The target is the excisionase Xis from Thiomonas.

Target sequence: MTQTPTQTPPAQTLLTVKTVQQWTQLSRTTIYRLTVSGHLHPVRIGRALRFRRDEIAALMQNGVTTIADNLAP

Starting nanobody, numbered sequentially along the chain: QVQLQESGGGLVQPGGSLRLSCTASESGYRILLNGWYRQISGKERELVARIESADGSTDYSDSVKGRFTITRDNTKNTVYLQMNSLKRGDTAVYYCNAYLDSPDDLMEIWGQGTQVTVSS

The predicted pose of the binder on its target:
Amino acid sequence: MTQTPTQTPPAQTLLTVKTVQQWTQLSRTTIYRLTVSGHLHPVRIGRALRFRRDEIAALMQNGVTTIADNLAP
Amino acid sequence: QVQLQESGGGLVQPGGSLRLSCTASESGYRILLNGWYRQISGKERELVARIESADGSTDYSDSVKGRFTITRDNTKNTVYLQMNSLKRGDTAVYYCNAYLDSPDDLMEIWGQGTQVTVSS
Repeated sequence: MTQTPTQTPPAQTLLTVKTVQQWTQLSRTTIYRLTVSGHLHPVRIGRALRFRRDEIAALMQNGVTTIADNLAP
Repeated sequence: QVQLQESGGGLVQPGGSLRLSCTASESGYRILLNGWYRQISGKERELVARIESADGSTDYSDSVKGRFTITRDNTKNTVYLQMNSLKRGDTAVYYCNAYLDSPDDLMEIWGQGTQVTVSS
């Protein structure tokens, strides 16, 4: 059938942790805690973690501050 | 490249104790979180315990609370799992993992595993 011809779905765009920090203003410590707690579901590329753009956007819409308050010192 | 090396597994009788160790082969990376997981034969890998480097906070699965203790020696880049009051149901391959921080990446790595067998 059609390959996804002209556009990569936004959910397939993978972000580095640096880009996630820039978008969310969260520390790397908080980002890994969100991953371990199950709020984020990164993919592993080798040993490196990459984050789905749609998931990060949803996190920003739904409660980055609330989740960060539960994890932050 | 960084690798995790587990040691301390073995055969022990019920009620006995073991201490597992997990050492990072390179100390150039900042370790954010260490964890111990286990895989009981025929089951999925499950969390046992984890410890955060920043504040030393710990988390344990209900099945091991009060019997197992995770600690970390920052000077040796080593995490320990003290396992007391061992039961036959604790028989598993125990894996350590770590979340690592580097300038460009957040990383997750795993050890090769060490067998713990509780049998009389």

None of these binders was made or assayed, so every structure and every effect on binding is a prediction.

The first candidate combined N34T, D55T and M107L, and was predicted to bind more tightly than the starting nanobody. In CDR3, Met107 had rested against target Arg47, and the branched leucine reached target Ala48 as well. In CDR2, Thr55 gave up the aspartate's salt bridge to target Arg33, while CDR1 position 34 made no lasting contact either way. A snugger fit at 107 may have outweighed the lost charge pair. This candidate became the reference, the design on which further mutations were made.

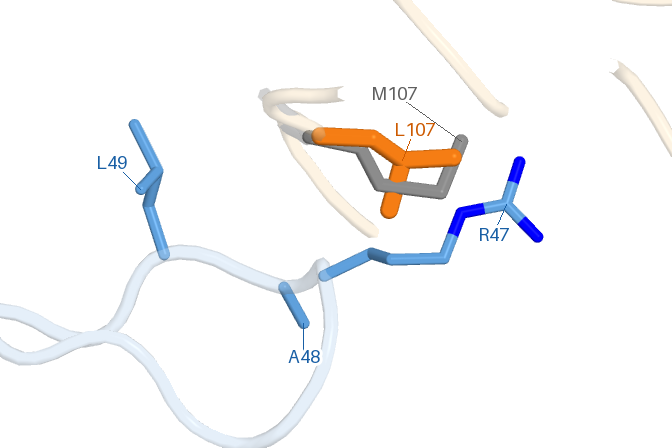
M107L beside target Arg47, Ala48 and Leu49, with the old side chain gray, the new one orange and target residues blue. Each close-up shows one of several predicted models, with close polar atoms joined by dashes; a bond that most other predictions lack is treated as absent in the text.

Pairing L32Y with D104Y was predicted to impair binding severely. Leu32 in CDR1 had lain against target Tyr32, and Asp104 in CDR3 had only grazed target Val17, Lys18 and Arg28. The mutant could not be placed reliably on the target, so crowding by the new aromatic rings is only a possibility.

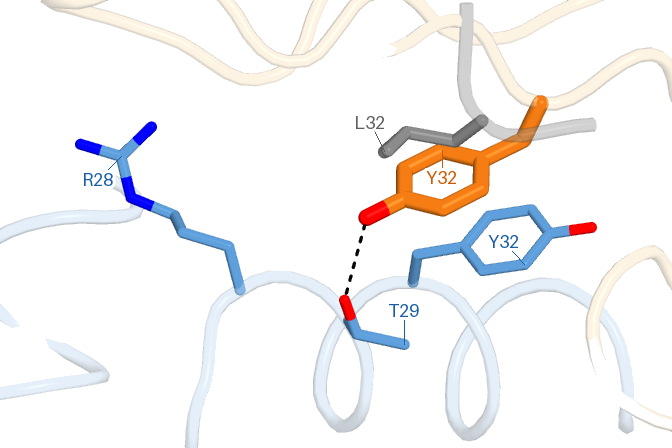
Binder mutation L32Y near target Arg28, Thr29 and Tyr32.

With L33M and S102R, the nanobody was a poorer predicted binder than the reference. Its Met33 kept the leucine's contacts with target Tyr32 and Val36, and Arg102 kept the backbone hydrogen bond to target Arg28, although binder Asp105 drew away from target Ala48. A positive charge so near Arg28 may have been the cost.

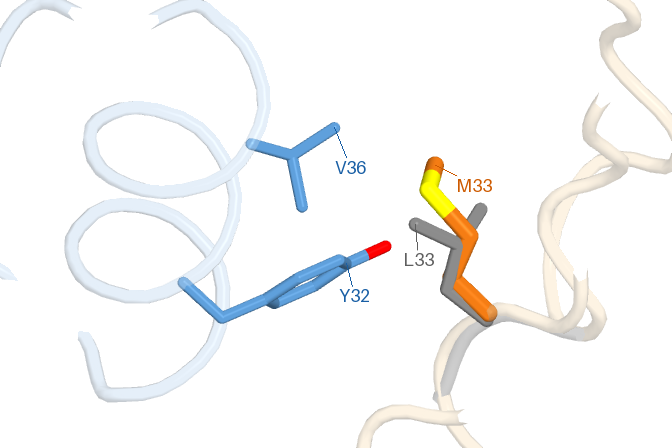
L33M with target Tyr32 and Val36.

At the same positions, L33R and S102L were computed to be strongly unfavorable. Both new residues kept the old contacts, but the binder shifted: its Glu52 lost a salt bridge to target Arg33, and its Asp105 left target Ala48. Local contacts can survive a mutation while others give way.

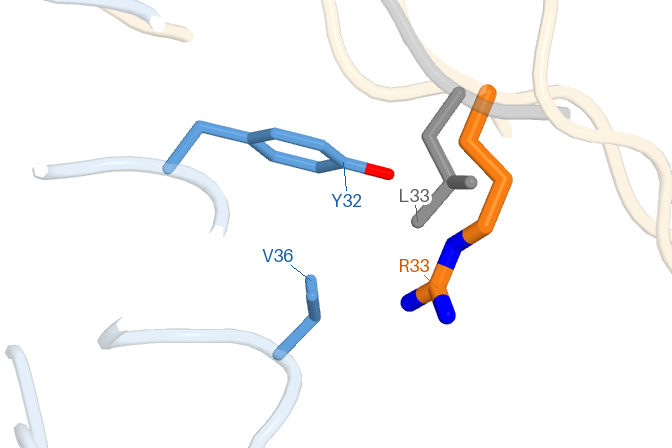
Binder mutation L33R with target Tyr32 and Val36.

The candidate carrying L32D and L106I was predicted to bind far more weakly. Leu106 in CDR3 had nestled among target Val17, Tyr32 and Leu49, with a backbone-to-backbone hydrogen bond to Leu49. No dependable model of the mutant complex emerged. Isoleucine, which branches nearer the backbone, may fit that spot poorly, and aspartate is an unlikely substitute for the nonpolar contact between binder Leu32 and target Tyr32.

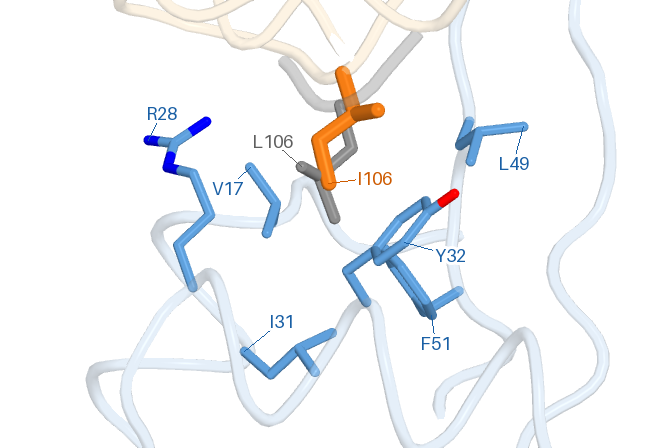
L106I among target Val17, Ile31, Tyr32, Leu49 and Phe51.

Together, E52R, P103Q and L106M were predicted to diminish binding sharply, and the binder's placement became uncertain. In the reference, Glu52 in CDR2 hydrogen-bonded to target Tyr32 and paired with target Arg33, so reversing its charge plausibly brought repulsion. The other mutations altered the hydrophobic contact at 106 and removed a proline whose backbone had bonded to target Arg28.

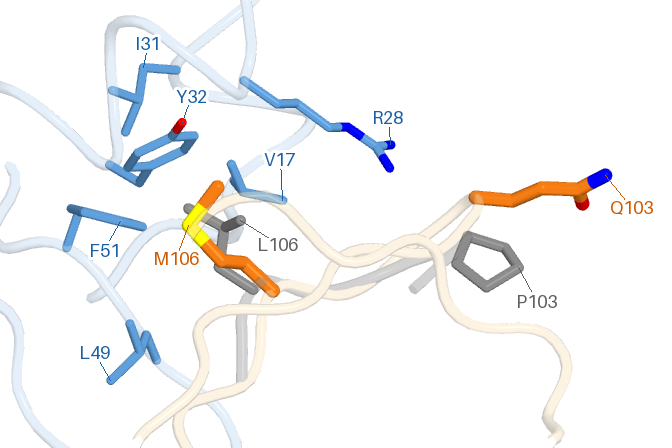
L106M and P103Q with target Val17, Arg28, Tyr32 and Leu49.

D104E, L106Y and L107R, all in CDR3, gave a much poorer predicted binder with no trustworthy bound structure. The extra methylene at 104 was a modest change at the fringe of the interface. More plausibly, tyrosine overfilled the space that Leu106 had occupied, or Arg107 was repelled by target Arg47, against which the leucine had rested.

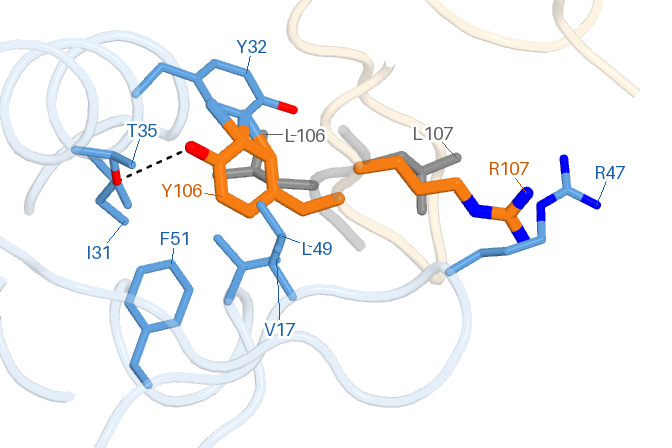
L106Y and L107R with target Val17, Tyr32, Arg47 and Leu49.

Introducing L33E and P103Y was computed to be unfavorable. Binder Glu33 gained a hydrogen bond to target Tyr32 but lost the leucine's contact with Val36, and binder Asp105 lost touch with target Ala48. Binder Tyr103 preserved the backbone bond to target Arg28, though removing proline may have loosened the loop. An added hydrogen bond need not mean a net gain.

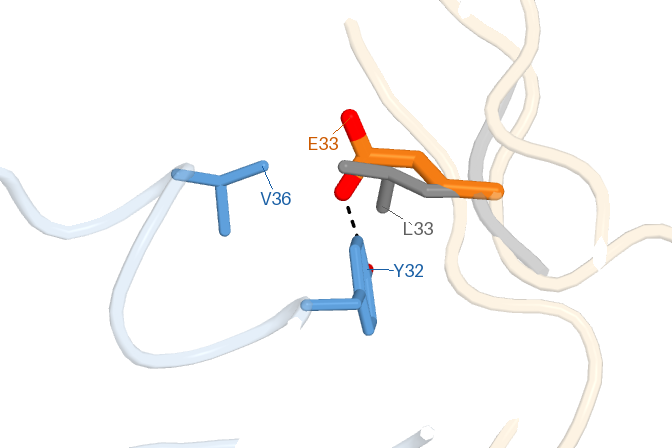
L33E with target Tyr32 and Val36.

For L32W, R50M and L106D, far weaker binding was predicted. The binder's Arg50, in CDR2, had leaned on target Val36 and hydrogen-bonded to its backbone, a bond that methionine's side chain cannot donate. Tryptophan added bulk beside target Tyr32, and Asp106 put a charge where leucine had met hydrophobic neighbors. The complex was too uncertain to show which mattered.

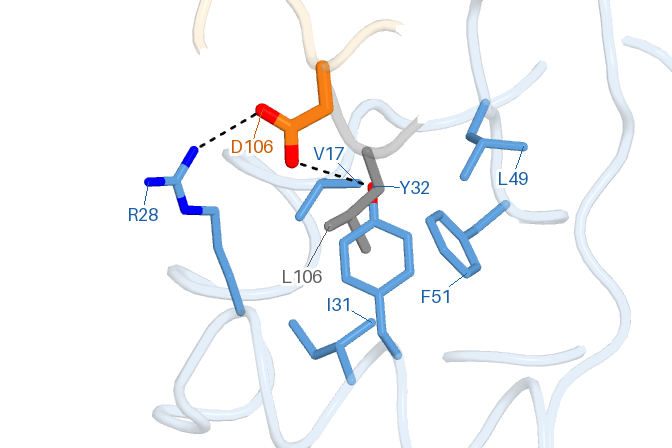
L106D among target Val17, Ile31, Tyr32, Leu49 and Phe51.

D101L with D105T was predicted to impair binding greatly. These CDR3 aspartates had formed salt bridges with target Arg28 and Arg50, respectively. The mutant adopted a different pose, with Leu101 making no stable contact and Thr105 touching target Thr13. Polar contacts with one or both arginines probably help to position the loop.

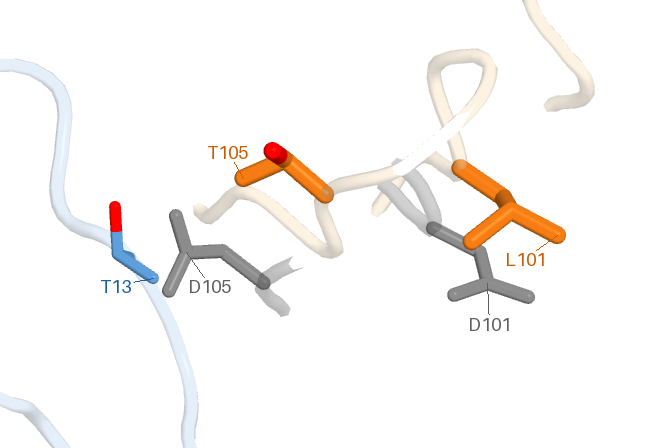
D105T and D101L with target Thr13, the old binder laid onto the new pose.

The combination of E52M, D104E and L107E was computed to be highly unfavorable and yielded no convincing complex. Methionine could not reproduce the polar bonds from binder Glu52 to target Tyr32 and Arg33, and Glu107 replaced the leucine that had covered target Arg47 and Ala48. Placing an acid near a target arginine did not rescue this combination.

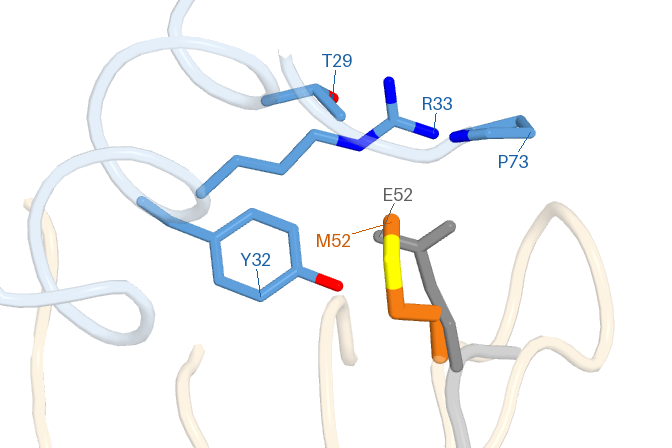
E52M with target Thr29, Tyr32 and Arg33.

A candidate with L33I and L106M was predicted to bind more weakly. Both residues kept their predecessors' partners, including the backbone bond from 106 to target Leu49. Elsewhere, binder Tyr99 gained contact with target Thr35, while binder Asp105 lost target Ala48. These contacts do not readily explain the decline.

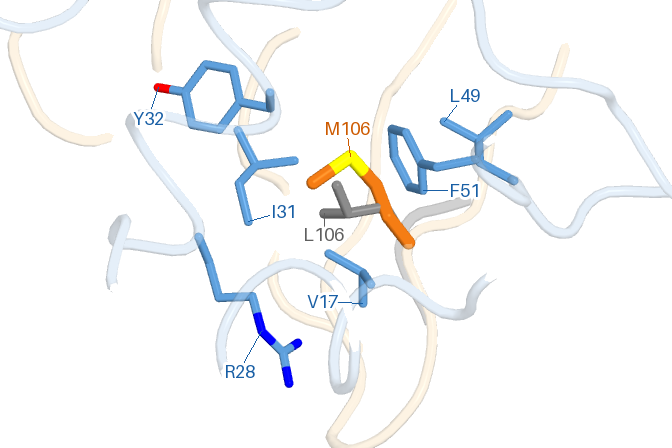
L106M among target Val17, Ile31, Tyr32, Leu49 and Phe51.

Combining L33T with D105F was predicted to diminish binding drastically, and no reliable bound arrangement was found. Phenylalanine removed the negative charge through which binder Asp105 had paired with target Arg50, while threonine offered less nonpolar surface than binder Leu33 had presented to target Tyr32 and Val36. The missing salt bridge is a plausible cause, though the two effects could not be separated.

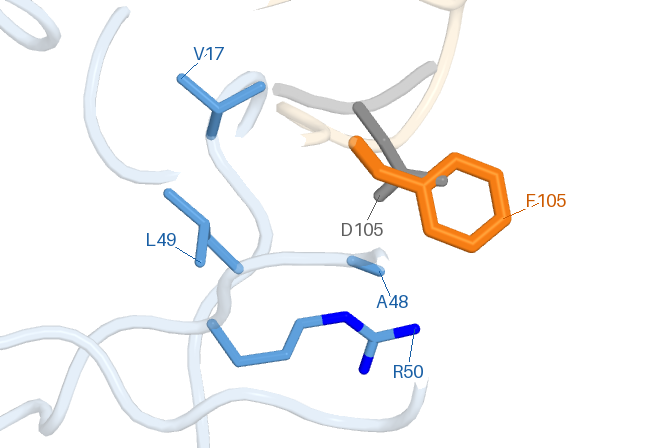
D105F with target Val17, Ala48, Leu49 and Arg50.

L33G and D105E together were predicted to improve binding. The longer Glu105 kept the salt bridge to target Arg50 but no longer lay against Ala48. Gly33 gave up target Val36 and only brushed Tyr32, which also lost its hydrogen bond with binder Glu52 and its contact with binder Leu106. In exchange, binder Glu52, Tyr99 and Asp101 settled against target Arg33, Thr35 and Arg28, respectively. Removing a side chain may have let the loops reseat, though neither mutation was tried alone. This candidate became the reference.

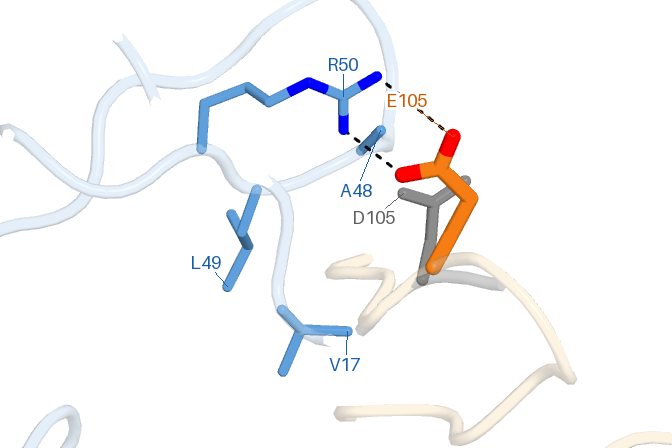
D105E with target Val17, Ala48, Leu49 and Arg50.

The adjacent CDR3 mutations L100V and D101T were predicted to boost binding. Thr101 stayed against target Arg28, exchanging the aspartate's salt bridge for a hydrogen bond, so a charge was apparently dispensable there. Position 100 had no persistent target contact before or after, but neighboring binder Tyr99 gained a hydrogen bond to target Arg44, perhaps through a small adjustment of the loop. Both mutations were carried into the new reference.

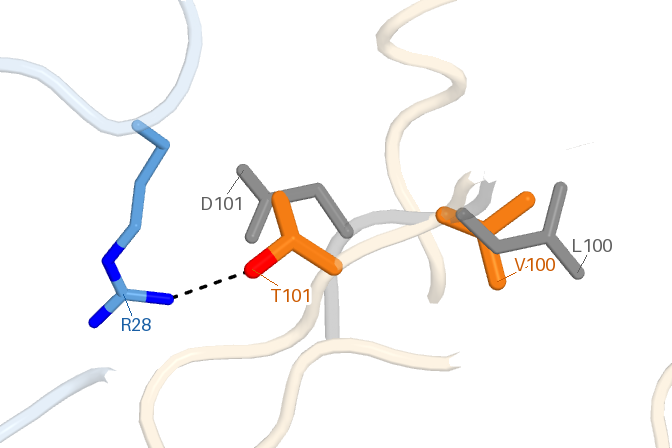
D101T and L100V with target Arg28.

With G33D and S102K, the nanobody was predicted to bind more weakly than the reference. Its Asp33 lay against target Tyr32 and hydrogen-bonded to it, and its Lys102 retained the backbone bond to target Arg28. However, Arg28 lost its packing with binder Leu32 and Thr101, and binder Arg30 came close to it. Gathering positive charge around this target arginine may have outweighed the new contacts.

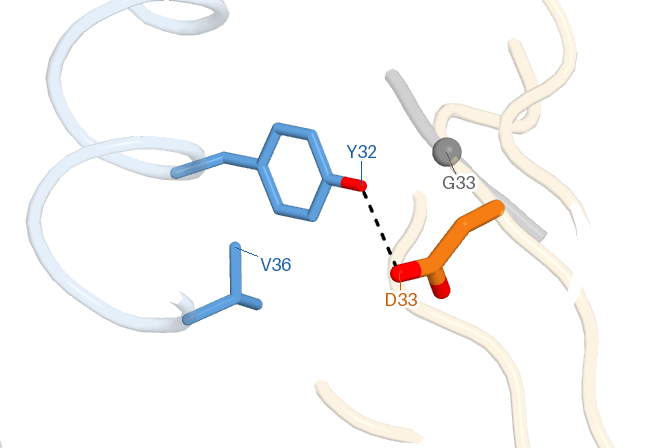
G33D with target Tyr32 and Val36.

P103D paired with D104S left predicted binding essentially unchanged. Binder Asp104 had by now formed a salt bridge with target Lys18. In the mutant, Asp103 took over that bridge and kept the backbone bond to target Arg28, while Ser104 rested against Lys18 and binder Ser102 lost its own bond to Arg28. Moving the acid by one position seems to have been an even trade, and the reference was retained.

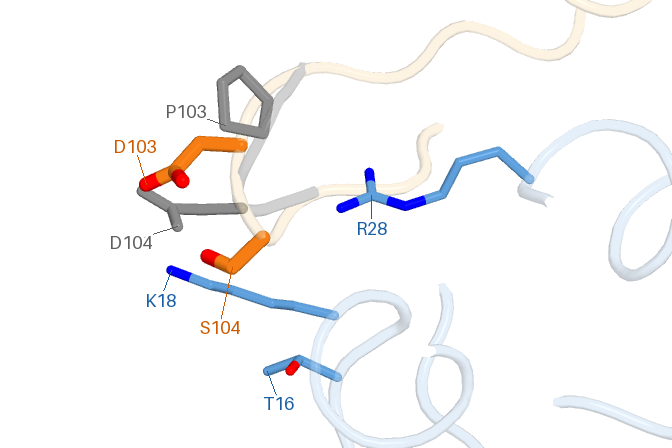
D104S and P103D with target Thr16, Lys18 and Arg28.

The best design overall carried L33G, N34T, D55T, L100V, D101T, D105E and M107L. It was predicted to bind far more tightly than the starting nanobody, and its interface was modelled with confidence.

Final sequence: QVQLQESGGGLVQPGGSLRLSCTASESGYRILGTGWYRQISGKERELVARIESATGSTDYSDSVKGRFTITRDNTKNTVYLQMNSLKRGDTAVYYCNAYVTSPDELLEIWGQGTQVTVSS

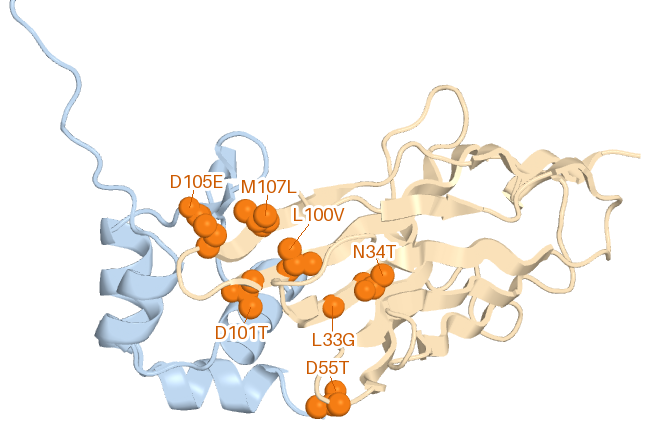
The final complex, with the target pale blue, the binder pale orange and side chains that differ from the start as orange spheres.

Against this target, the predictions favor a hydrophobic center ringed by polar partners for basic residues, with CDR3 carrying most of the interface. At that center, binder Leu106 meets target Val17, Leu49 and Phe51, and binder Tyr99 covers target Tyr32, Thr35, Val36 and Leu49. The backbones of binder Leu106 and Glu108 bond to those of target Leu49 and Arg47, while nonpolar side chains at binder 107 and 109 lie along Arg47. Around the rim, acids at binder 52, 105 and 108 pair with target Arg33, Arg50 and Arg44, and one at either 103 or 104 reaches target Lys18. Also favored are a small hydrogen-bonding residue at binder 101 for target Arg28, leucine at binder 32, glycine at 33, and arginine at 50 for the backbone of target Val36.

The predictions argue against replacing binder Leu32 or Leu106, removing the acid at 52 or 105, placing a charge at 107, or adding positive charge at 102 near target Arg28. Since every candidate changed at least two positions, each of these preferences is an inference from combinations.